# Designing a minibinder against CheD

The target is the probable chemoreceptor glutamine deamidase CheD from Bacillota.

Target sequence: MELTVGLGEYIISDKENDIIRTYALASCVGVTAYSPVKKMAGMIHVVLPYPFDNNDRKERPGYFAETGIPLLINTMCIKYGCRKEDLVIQMYGGADSRFHNDVYNVGRRNIDAVKHKLYELGLKIHKDDLHGIESRTLIMEVKTGLVRVYRQPIF

Starting binder: QRFRFVISNLDDDGDDDLSGLSEEERSIFRAIALDASQQALAMVQAAIEAGSSPRRVSVPMRLPGRRFRATVELV

Predicted starting complex, target first:
């Protein structure tokens, strides 16, 4: 079955015929986690680095790197029994700002926040494709853990 | 083919009121709006290539206390 991860959502599947997809990461960052031992795949579409307030933390934790990365990893490990040392981690996206005077730069901040949370969890990034001026669509096969990356111009 | 892009404020009828946003919030709005619009466009294009009927896709987007929707439509 084809499963689509929207903005601030995450999906975990162990159904070998499932495809997990997320479209058009521009400043957003997509993170994939795969356990080859459990044959279990996870994907999250991170939109912002950290929540604005406690309501955001509670109501939409997947939207933010700070809350969403631990949510994905802890769900796979604590709820579904994956071992953290088995997880193959990849991350994609975080395109550069199109605006000349944009000192905030959501893409860069998302990349930094995702990297920081993965480091805090003791996880290494096995593969990445970050920054740049293109958006990225990810297609992940649950059967193999293979992540295909399709790049498009940002309009 | 031509595509129409619309950002709609779900809390107020037909209005993108940004007058109260800080520069940081404006930067965040622009980035999220671009991401949501890119996602909606990619989904419309995928549906067309699959021979599907939907020529319009909407993707929700949020700021603190504000709900928006990015819509892409084939015209």
């Amino acid at each position: 079955m084809e499963l689509t991860v929207g903005l601030g959502e995450y999906i975990i599947s162990d159904k070998e015929n499932d495809i997990i997809r997320t479209y058009a990461l521009a400043s957003c960052v997509g993170v994939t986690a795969y356990s080859p031992v459990k044959k279990m795949a996870g994907m999250i579409h991170v939109v912002l680095p950290y929540p604005f307030d406690n309501n955001d933390r509670k109501e939409r934790p997947g939207y933010f790197a700070e809350t969403g990365i631990p949510l994905l990893i802890n769900t796979m490990c604590i709820k579904y029994g994956c071992r953290k040392e088995d997880l193959v981690i990849q991350m994609y996206g975080g395109a550069d700002s199109r605006f000349h005077n944009d000192v905030y730069n959501v893409g860069r901040r998302n990349i930094d926040a995702v990297k920081h949370k993965l480091y805090e969890l003791g996880l290494k990034i096995h593969k990445d494709d970050l920054h740049g001026i293109e958006s990225r669509t990810l297609i992940m096969e649950v059967k193999t853990g293979l992540v295909r990356v399709y790049r498009q111009p940002i309009f | 083919q031509r595509f129409r892009f619309v950002i709609s404020n779900l809390d107020d009828d037909g209005d993108d009121d940004l007058s109260g946003l800080s520069e940081e919030e404006r930067s965040i709005f622009r980035a999220i709006a671009l991401d949501a619009s890119q996602q909606a466009l990619a989904m419309v294009q995928a549906a067309i290539e699959a021979g599907s009927s939907p020529r319009r896709v909407s993707v929700p987007m949020r700021l603190p206390g504000r709900r928006f929707r990015a819509t892409v439509e084939l015209v």

All structures and binding changes here come from computational prediction, not measurement.

## Round 1

Keep, cut or indifferent: valine in place of the binder's Ile32 and aspartate in place of Met61?

Result: Keep; predicted binding improves greatly, and this becomes the current lead. Val32 still rests against target Val47 and Leu48. Met61 only grazes target Tyr63, whereas Asp61 hydrogen-bonds to it and forms a salt bridge with target Arg60. That polar pairing probably helps, though neither mutation is tested alone.

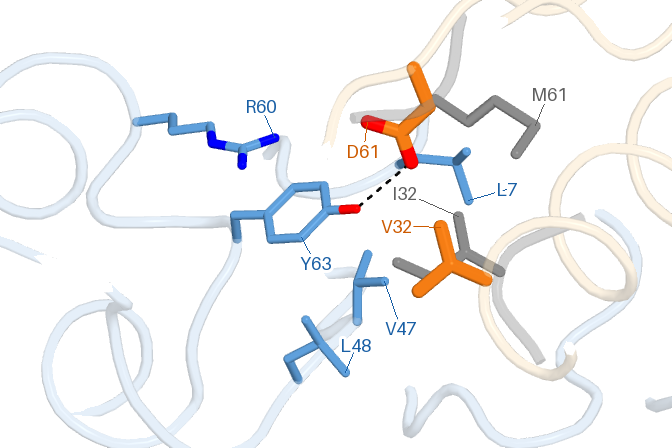
Valine in place of Ile32 and aspartate in place of Met61, old side chains gray and new orange, with target Val47, Leu48, Arg60 and Tyr63 in blue. In every panel, a dashed line is a polar contact in that particular model; the text follows the consensus of the predictions, so the two can differ.

## Round 2

Does the binder beat the current lead with tyrosine in place of Arg62 and methionine in place of Leu63?

Result: No, it is predicted to bind far more poorly, so the lead stands. Tyr62 reaches target Asp56 with a neutral hydrogen bond where arginine makes a salt bridge. Met63 loses leucine's contact with target Phe52. Either loss could contribute.

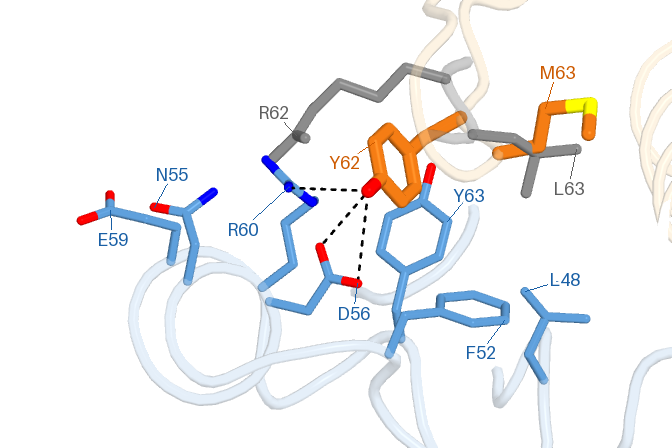
Tyrosine in place of Arg62 and methionine in place of Leu63, with target Phe52, Asp56 and Arg60.

## Round 3

Is binding lost with lysine in place of the binder's Leu34 and proline in place of Ala42?

Result: Yes, modelled binding declines sharply, and both are dropped. In the lead, Leu34 touches target Arg98 and Ile154, and Ala42 touches target Tyr23. The variant cannot be placed reliably, so its contacts are unknown. Proline may disrupt the binder's first helix, which carries both positions.

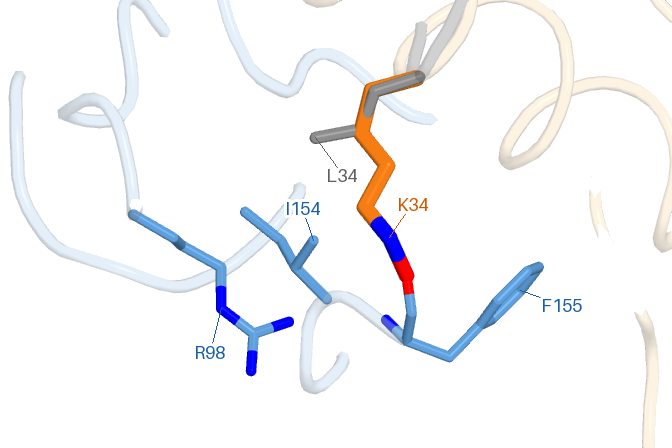
Lysine in place of Leu34, with target Arg98, Ile154 and Phe155.

## Round 4

What is your call on histidine in place of the binder's Gln39 and leucine in place of Asp61?

Result: Cut; predicted binding is much worse. His39 keeps glutamine's contact with target Leu7 and adds a hydrogen bond to the backbone of target Tyr23. Nonpolar Leu61, however, gives up the bonds to target Arg60 and Tyr63, which seems the likelier cause.

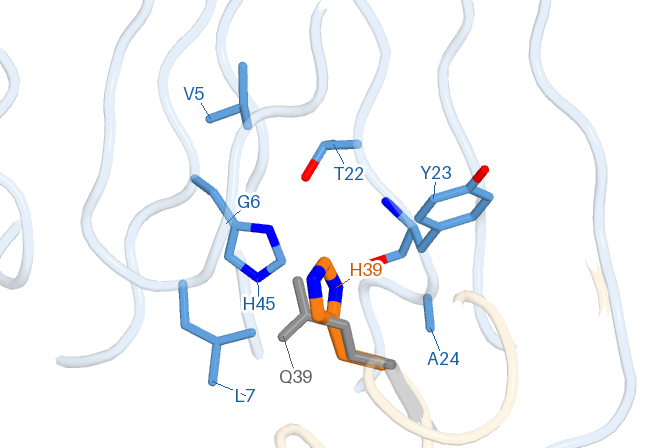
Histidine in place of Gln39, with target Leu7 and Tyr23.

## Round 5

Is the binder better with valine in place of Ile28 and glutamate in place of Asp61?

Result: No, it is predicted to be on par, so the lead stays. The smaller Val28 retains target Leu48 and Tyr104 but misses Phe52. Glu61 keeps the hydrogen bond to target Tyr63 without the salt bridge to Arg60, suggesting that an acid can serve here even without that close pairing.

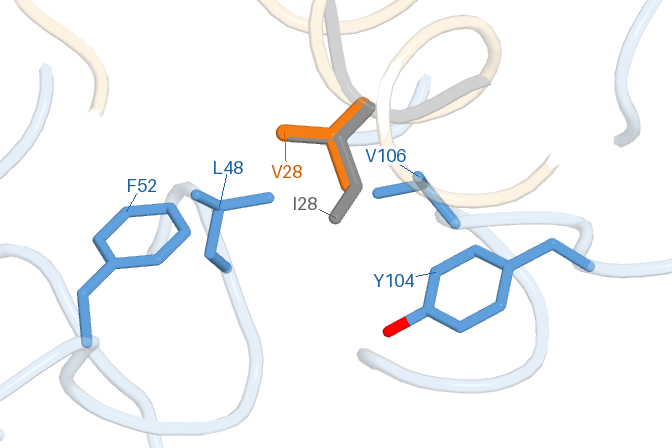
Valine in place of Ile28, with target Leu48, Phe52 and Tyr104.

## Round 6

Does binding suffer with asparagine in place of the binder's Gln38 and leucine in place of Asp61?

Result: Yes, computed binding falls steeply, and neither is kept. Asn38 still touches target Ile154 and adds a backbone hydrogen bond with target Phe155. Leu61 again forfeits aspartate's bonds, while binder Arg62 loses its salt bridge to target Asp56. Two large declines now share Leu61, which casts suspicion on it.

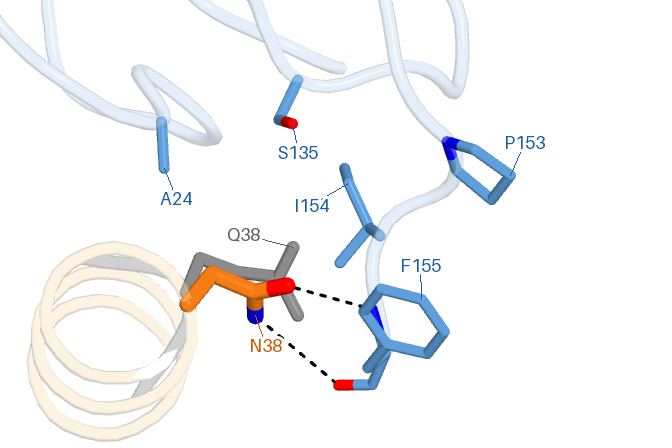
Asparagine in place of Gln38, with target Ile154 and Phe155.

## Round 7

Keep, cut or indifferent: isoleucine in place of the binder's Pro54 and phenylalanine in place of Pro64?

Result: Keep; predicted binding improves, and both loop mutations enter the lead. Position 54 has no lasting target contact before or after. Phe64, like proline, lies against target Phe52, and two aromatic rings may fit together better. Binder Glu23, Ile28 and Leu34 also gain contacts with target Val103, Val106 and Phe99, respectively, so the source of the gain is uncertain.

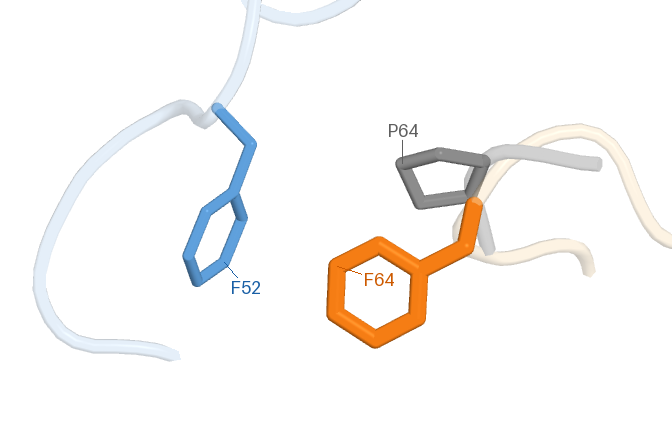
Phenylalanine in place of Pro64, with target Phe52.

## Round 8

Does the binder outdo the current lead with phenylalanine in place of Leu34 and serine in place of Asp61?

Result: No, it is modelled as a poorer binder and set aside. Phe34 adds target Phe155 to leucine's contacts, but neighboring binder Asp35 loses its hold on target Ala26. Ser61 hydrogen-bonds to target Tyr63 yet offers no charge to Arg60. Added bulk, lost charge or both may be responsible.

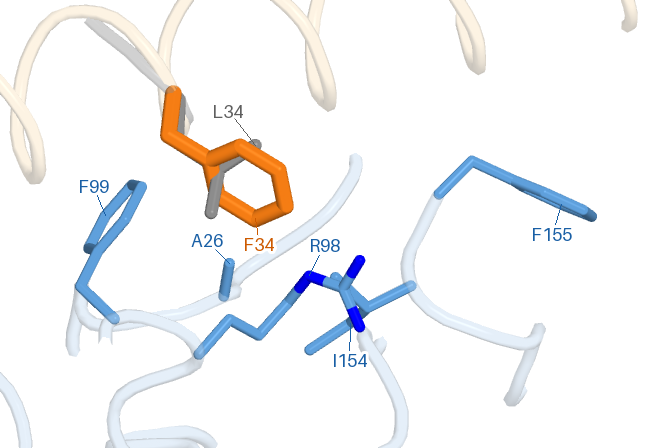
Phenylalanine in place of Leu34, with target Ala26, Phe99, Ile154 and Phe155.

## Round 9

Is binding lost with leucine in place of the binder's Ile28 and aspartate in place of Arg62?

Result: Yes, predicted binding drops greatly, and the lead is unchanged. Leu28 keeps target Phe52 but loses Leu48, Tyr104 and Val106, suggesting that side-chain shape matters. Asp62 loses arginine's salt bridges to target Asp56 and Glu59, and those acids probably repel it.

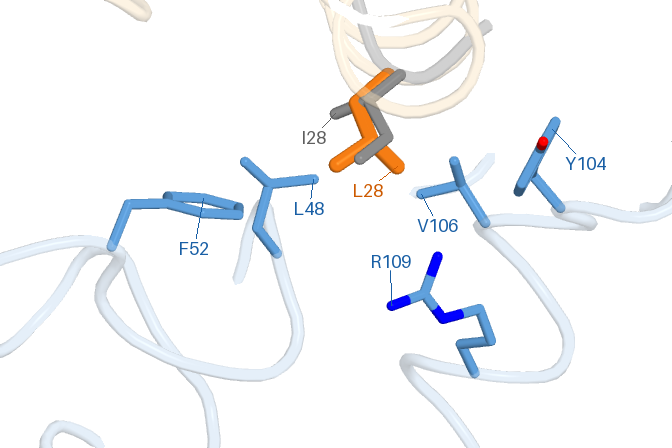
Leucine in place of Ile28, with target Leu48, Phe52, Tyr104 and Val106.

## Round 10

What is your call on phenylalanine in place of the binder's Gln38 and tyrosine in place of Leu63?

Result: Cut; modelled binding is far worse. Phe38 adds contact with target Ala26, but its ring cannot make glutamine's hydrogen bond to the backbone of target Phe155. Tyr63 settles against target Leu48, which leucine only brushes. The binder's helix loses contacts with target Val47, Phe99 and Val103, perhaps because the rings disturb its seating.

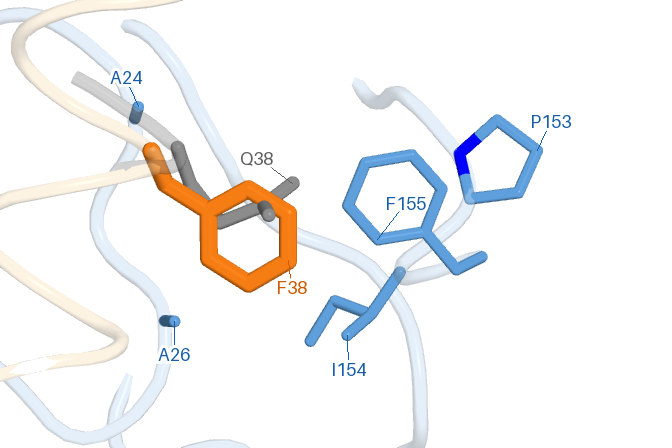
Phenylalanine in place of Gln38, with target Ala26, Ile154 and Phe155.

## Round 11

Is the binder better with aspartate in place of Ser19, proline in place of Glu23 and valine in place of Ala33?

Result: No, predicted binding is about equal, so the lead stays. Positions 19 and 33 have no stable target contact in either design, and Pro23 only skims target Val103, where glutamate rests. Binder Asp35 loses its backbone hydrogen bonds with target Ala26 and Cys28 at no evident cost, which the contacts do not explain.

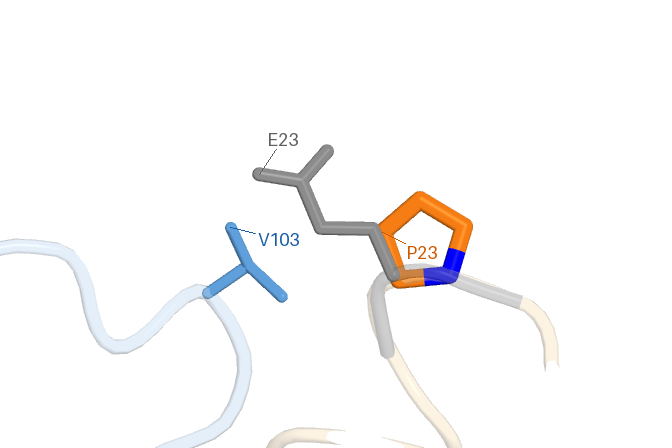
Proline in place of Glu23, with target Val103.

## Round 12

Does binding decline with tryptophan in place of the binder's Ala31, lysine in place of Asp35 and leucine in place of Gln38?

Result: Yes, computed binding is far weaker, and all are dropped. Asp35 hydrogen-bonds to the target backbone at Ala26, Ser27 and Cys28, a loop that seems suited to cradling a carboxylate. Lys35 bonds instead to target Ala24 and His45. Bulky Trp31 keeps target Val106 and adds Ser27, while Leu38 loses the hydrogen bond to target Phe155. Their effects cannot be separated.

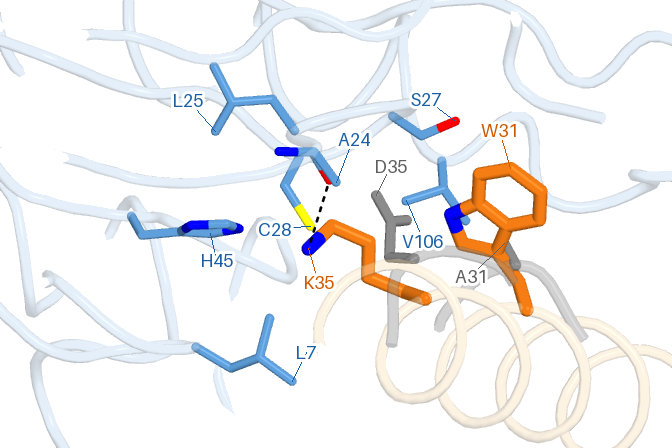
Lysine in place of Asp35 and tryptophan in place of Ala31, with target Ala24, Ser27, His45 and Val106.

## Round 13

Keep, cut or indifferent: arginine in place of the binder's Ile28, methionine in place of Leu34 and lysine in place of Asp35?

Result: Cut; predicted binding worsens greatly. No trustworthy bound arrangement emerges, so only the old contacts offer clues. Arginine would bring charge to the largely nonpolar target patch around Leu48 and Phe52, and lysine removes the carboxylate held by the target's Ala26 to Cys28 loop. Methionine is chemically the mildest change.

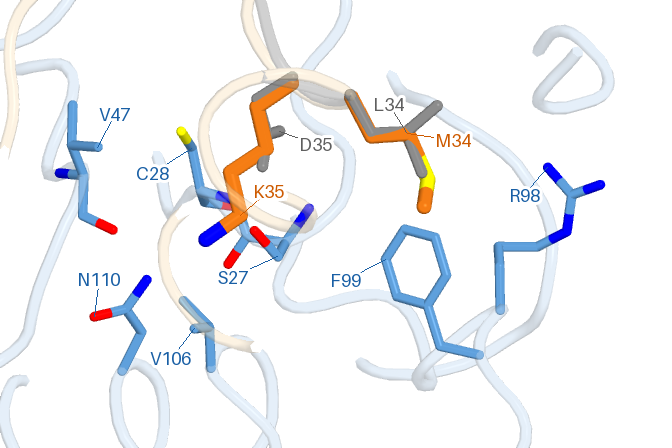
Lysine in place of Asp35 and methionine in place of Leu34, overlaid on the earlier design's pose, with target Ser27, Cys28, Arg98 and Phe99.

## Round 14

Does the binder beat the current lead with valine in place of Asp16, arginine in place of Ala42 and alanine in place of Leu74?

Result: Yes, it is predicted to bind better and becomes the lead. Ala42 touches only target Tyr23. The longer Arg42 also reaches target Ala24 and hydrogen-bonds to Gln152 and the Pro153 backbone, although binder Gln45 loses its own bond to Gln152. Positions 16 and 74 make no lasting target contact, so arginine is the likeliest contributor, though it is not tested alone.

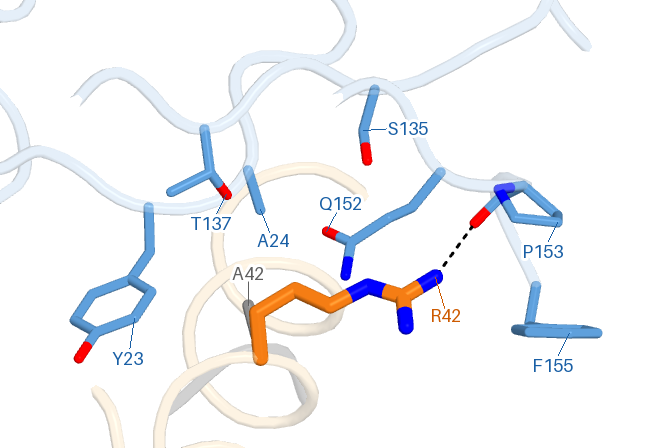
Arginine in place of Ala42, with target Tyr23, Ala24, Gln152 and Pro153.

## Round 15

Is binding lost with lysine in place of the binder's Ala31 and methionine in place of Gln38?

Result: Yes, modelled binding declines, and neither is kept. Lys31 retains target Val106 and adds Asp102, but binder Ile28 loses Val106, possibly through crowding. Met38 preserves the packing against target Ile154 and Phe155 but lacks glutamine's hydrogen bond.

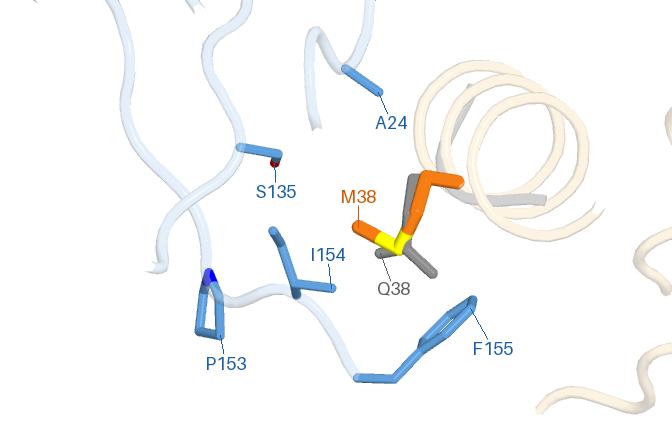
Methionine in place of Gln38, with target Ile154 and Phe155.

## Round 16

What is your call on valine in place of the binder's Ile28 and glutamine in place of Leu34?

Result: Indifferent; predicted binding is flat, and the lead stays. Val28, branched near the backbone like isoleucine, keeps the same target partners. Gln34 loses target Arg98 but retains Phe99 and Ile154, and binder Arg30 gains a hydrogen bond to target Asn101, which may compensate.

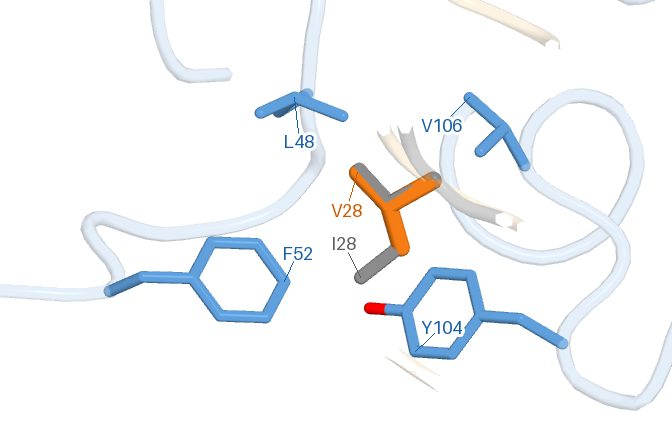
Valine in place of Ile28, with target Leu48, Phe52, Tyr104 and Val106.

## Round 17

Is the binder better with phenylalanine in place of Ile28, leucine in place of Val32 and histidine in place of Arg62?

Result: No, it is predicted to be far poorer and is dropped. The binder shifts on the target. Phe28 and His62 lose their target partners, and Leu32 leaves target Val47 and Leu48, merely grazing Leu7. Larger helix side chains may not fit the original seat, and losing arginine's salt bridges may add to the cost.

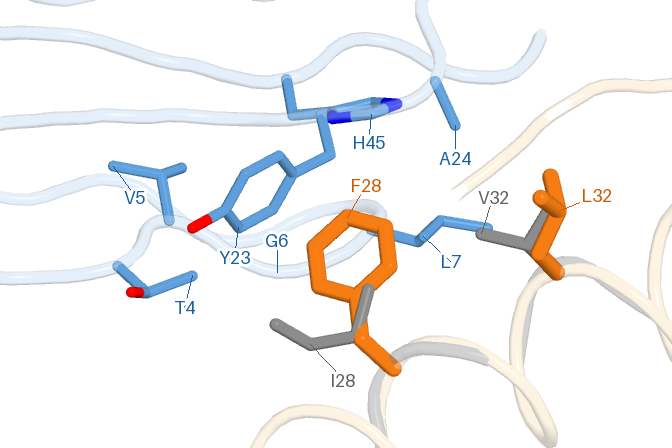
Phenylalanine in place of Ile28 and leucine in place of Val32, the old binder overlaid on the new pose, with target Leu7, Tyr23 and His45.

## What CheD wants from a binder

The best design comes from round 14 and is predicted to bind far better than the start, with a confidently modelled interface. It carries Val16, Val32, Arg42, Ile54, Asp61, Phe64 and Ala74.

Final binder: QRFRFVISNLDDDGDVDLSGLSEEERSIFRAVALDASQQALRMVQAAIEAGSSIRRVSVPDRLFGRRFRATVEAV

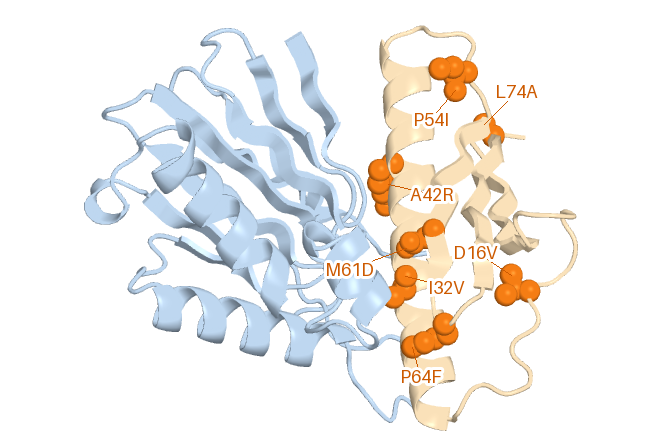
The final complex, target pale blue and binder pale orange, with side chains that differ from the start as orange spheres.

Every round combines mutations, so preferences at single positions are inferences. Along the binder's helix, the predictions favor isoleucine or valine at 28, alanine at 31 and valine at 32, compact side chains facing the target patch of Val47, Leu48, Phe52, Tyr104 and Val106. They also favor polar groups that reach the target backbone: Asp35 at the target's Ala26 to Cys28 loop, Gln38 at target Phe155 and Arg42 at target Pro153. Position 34 accepts leucine or glutamine.

On the binder's second strand and the following loop, they favor an acid at 61 near target Arg60 and Tyr63, arginine at 62 for target Asp56 and Glu59, and phenylalanine at 64 against target Phe52.

The predictions argue against extra bulk at binder positions 28 and 31, proline at 42, reversed charge at 35 or 62, and nonpolar side chains at 38 or 61.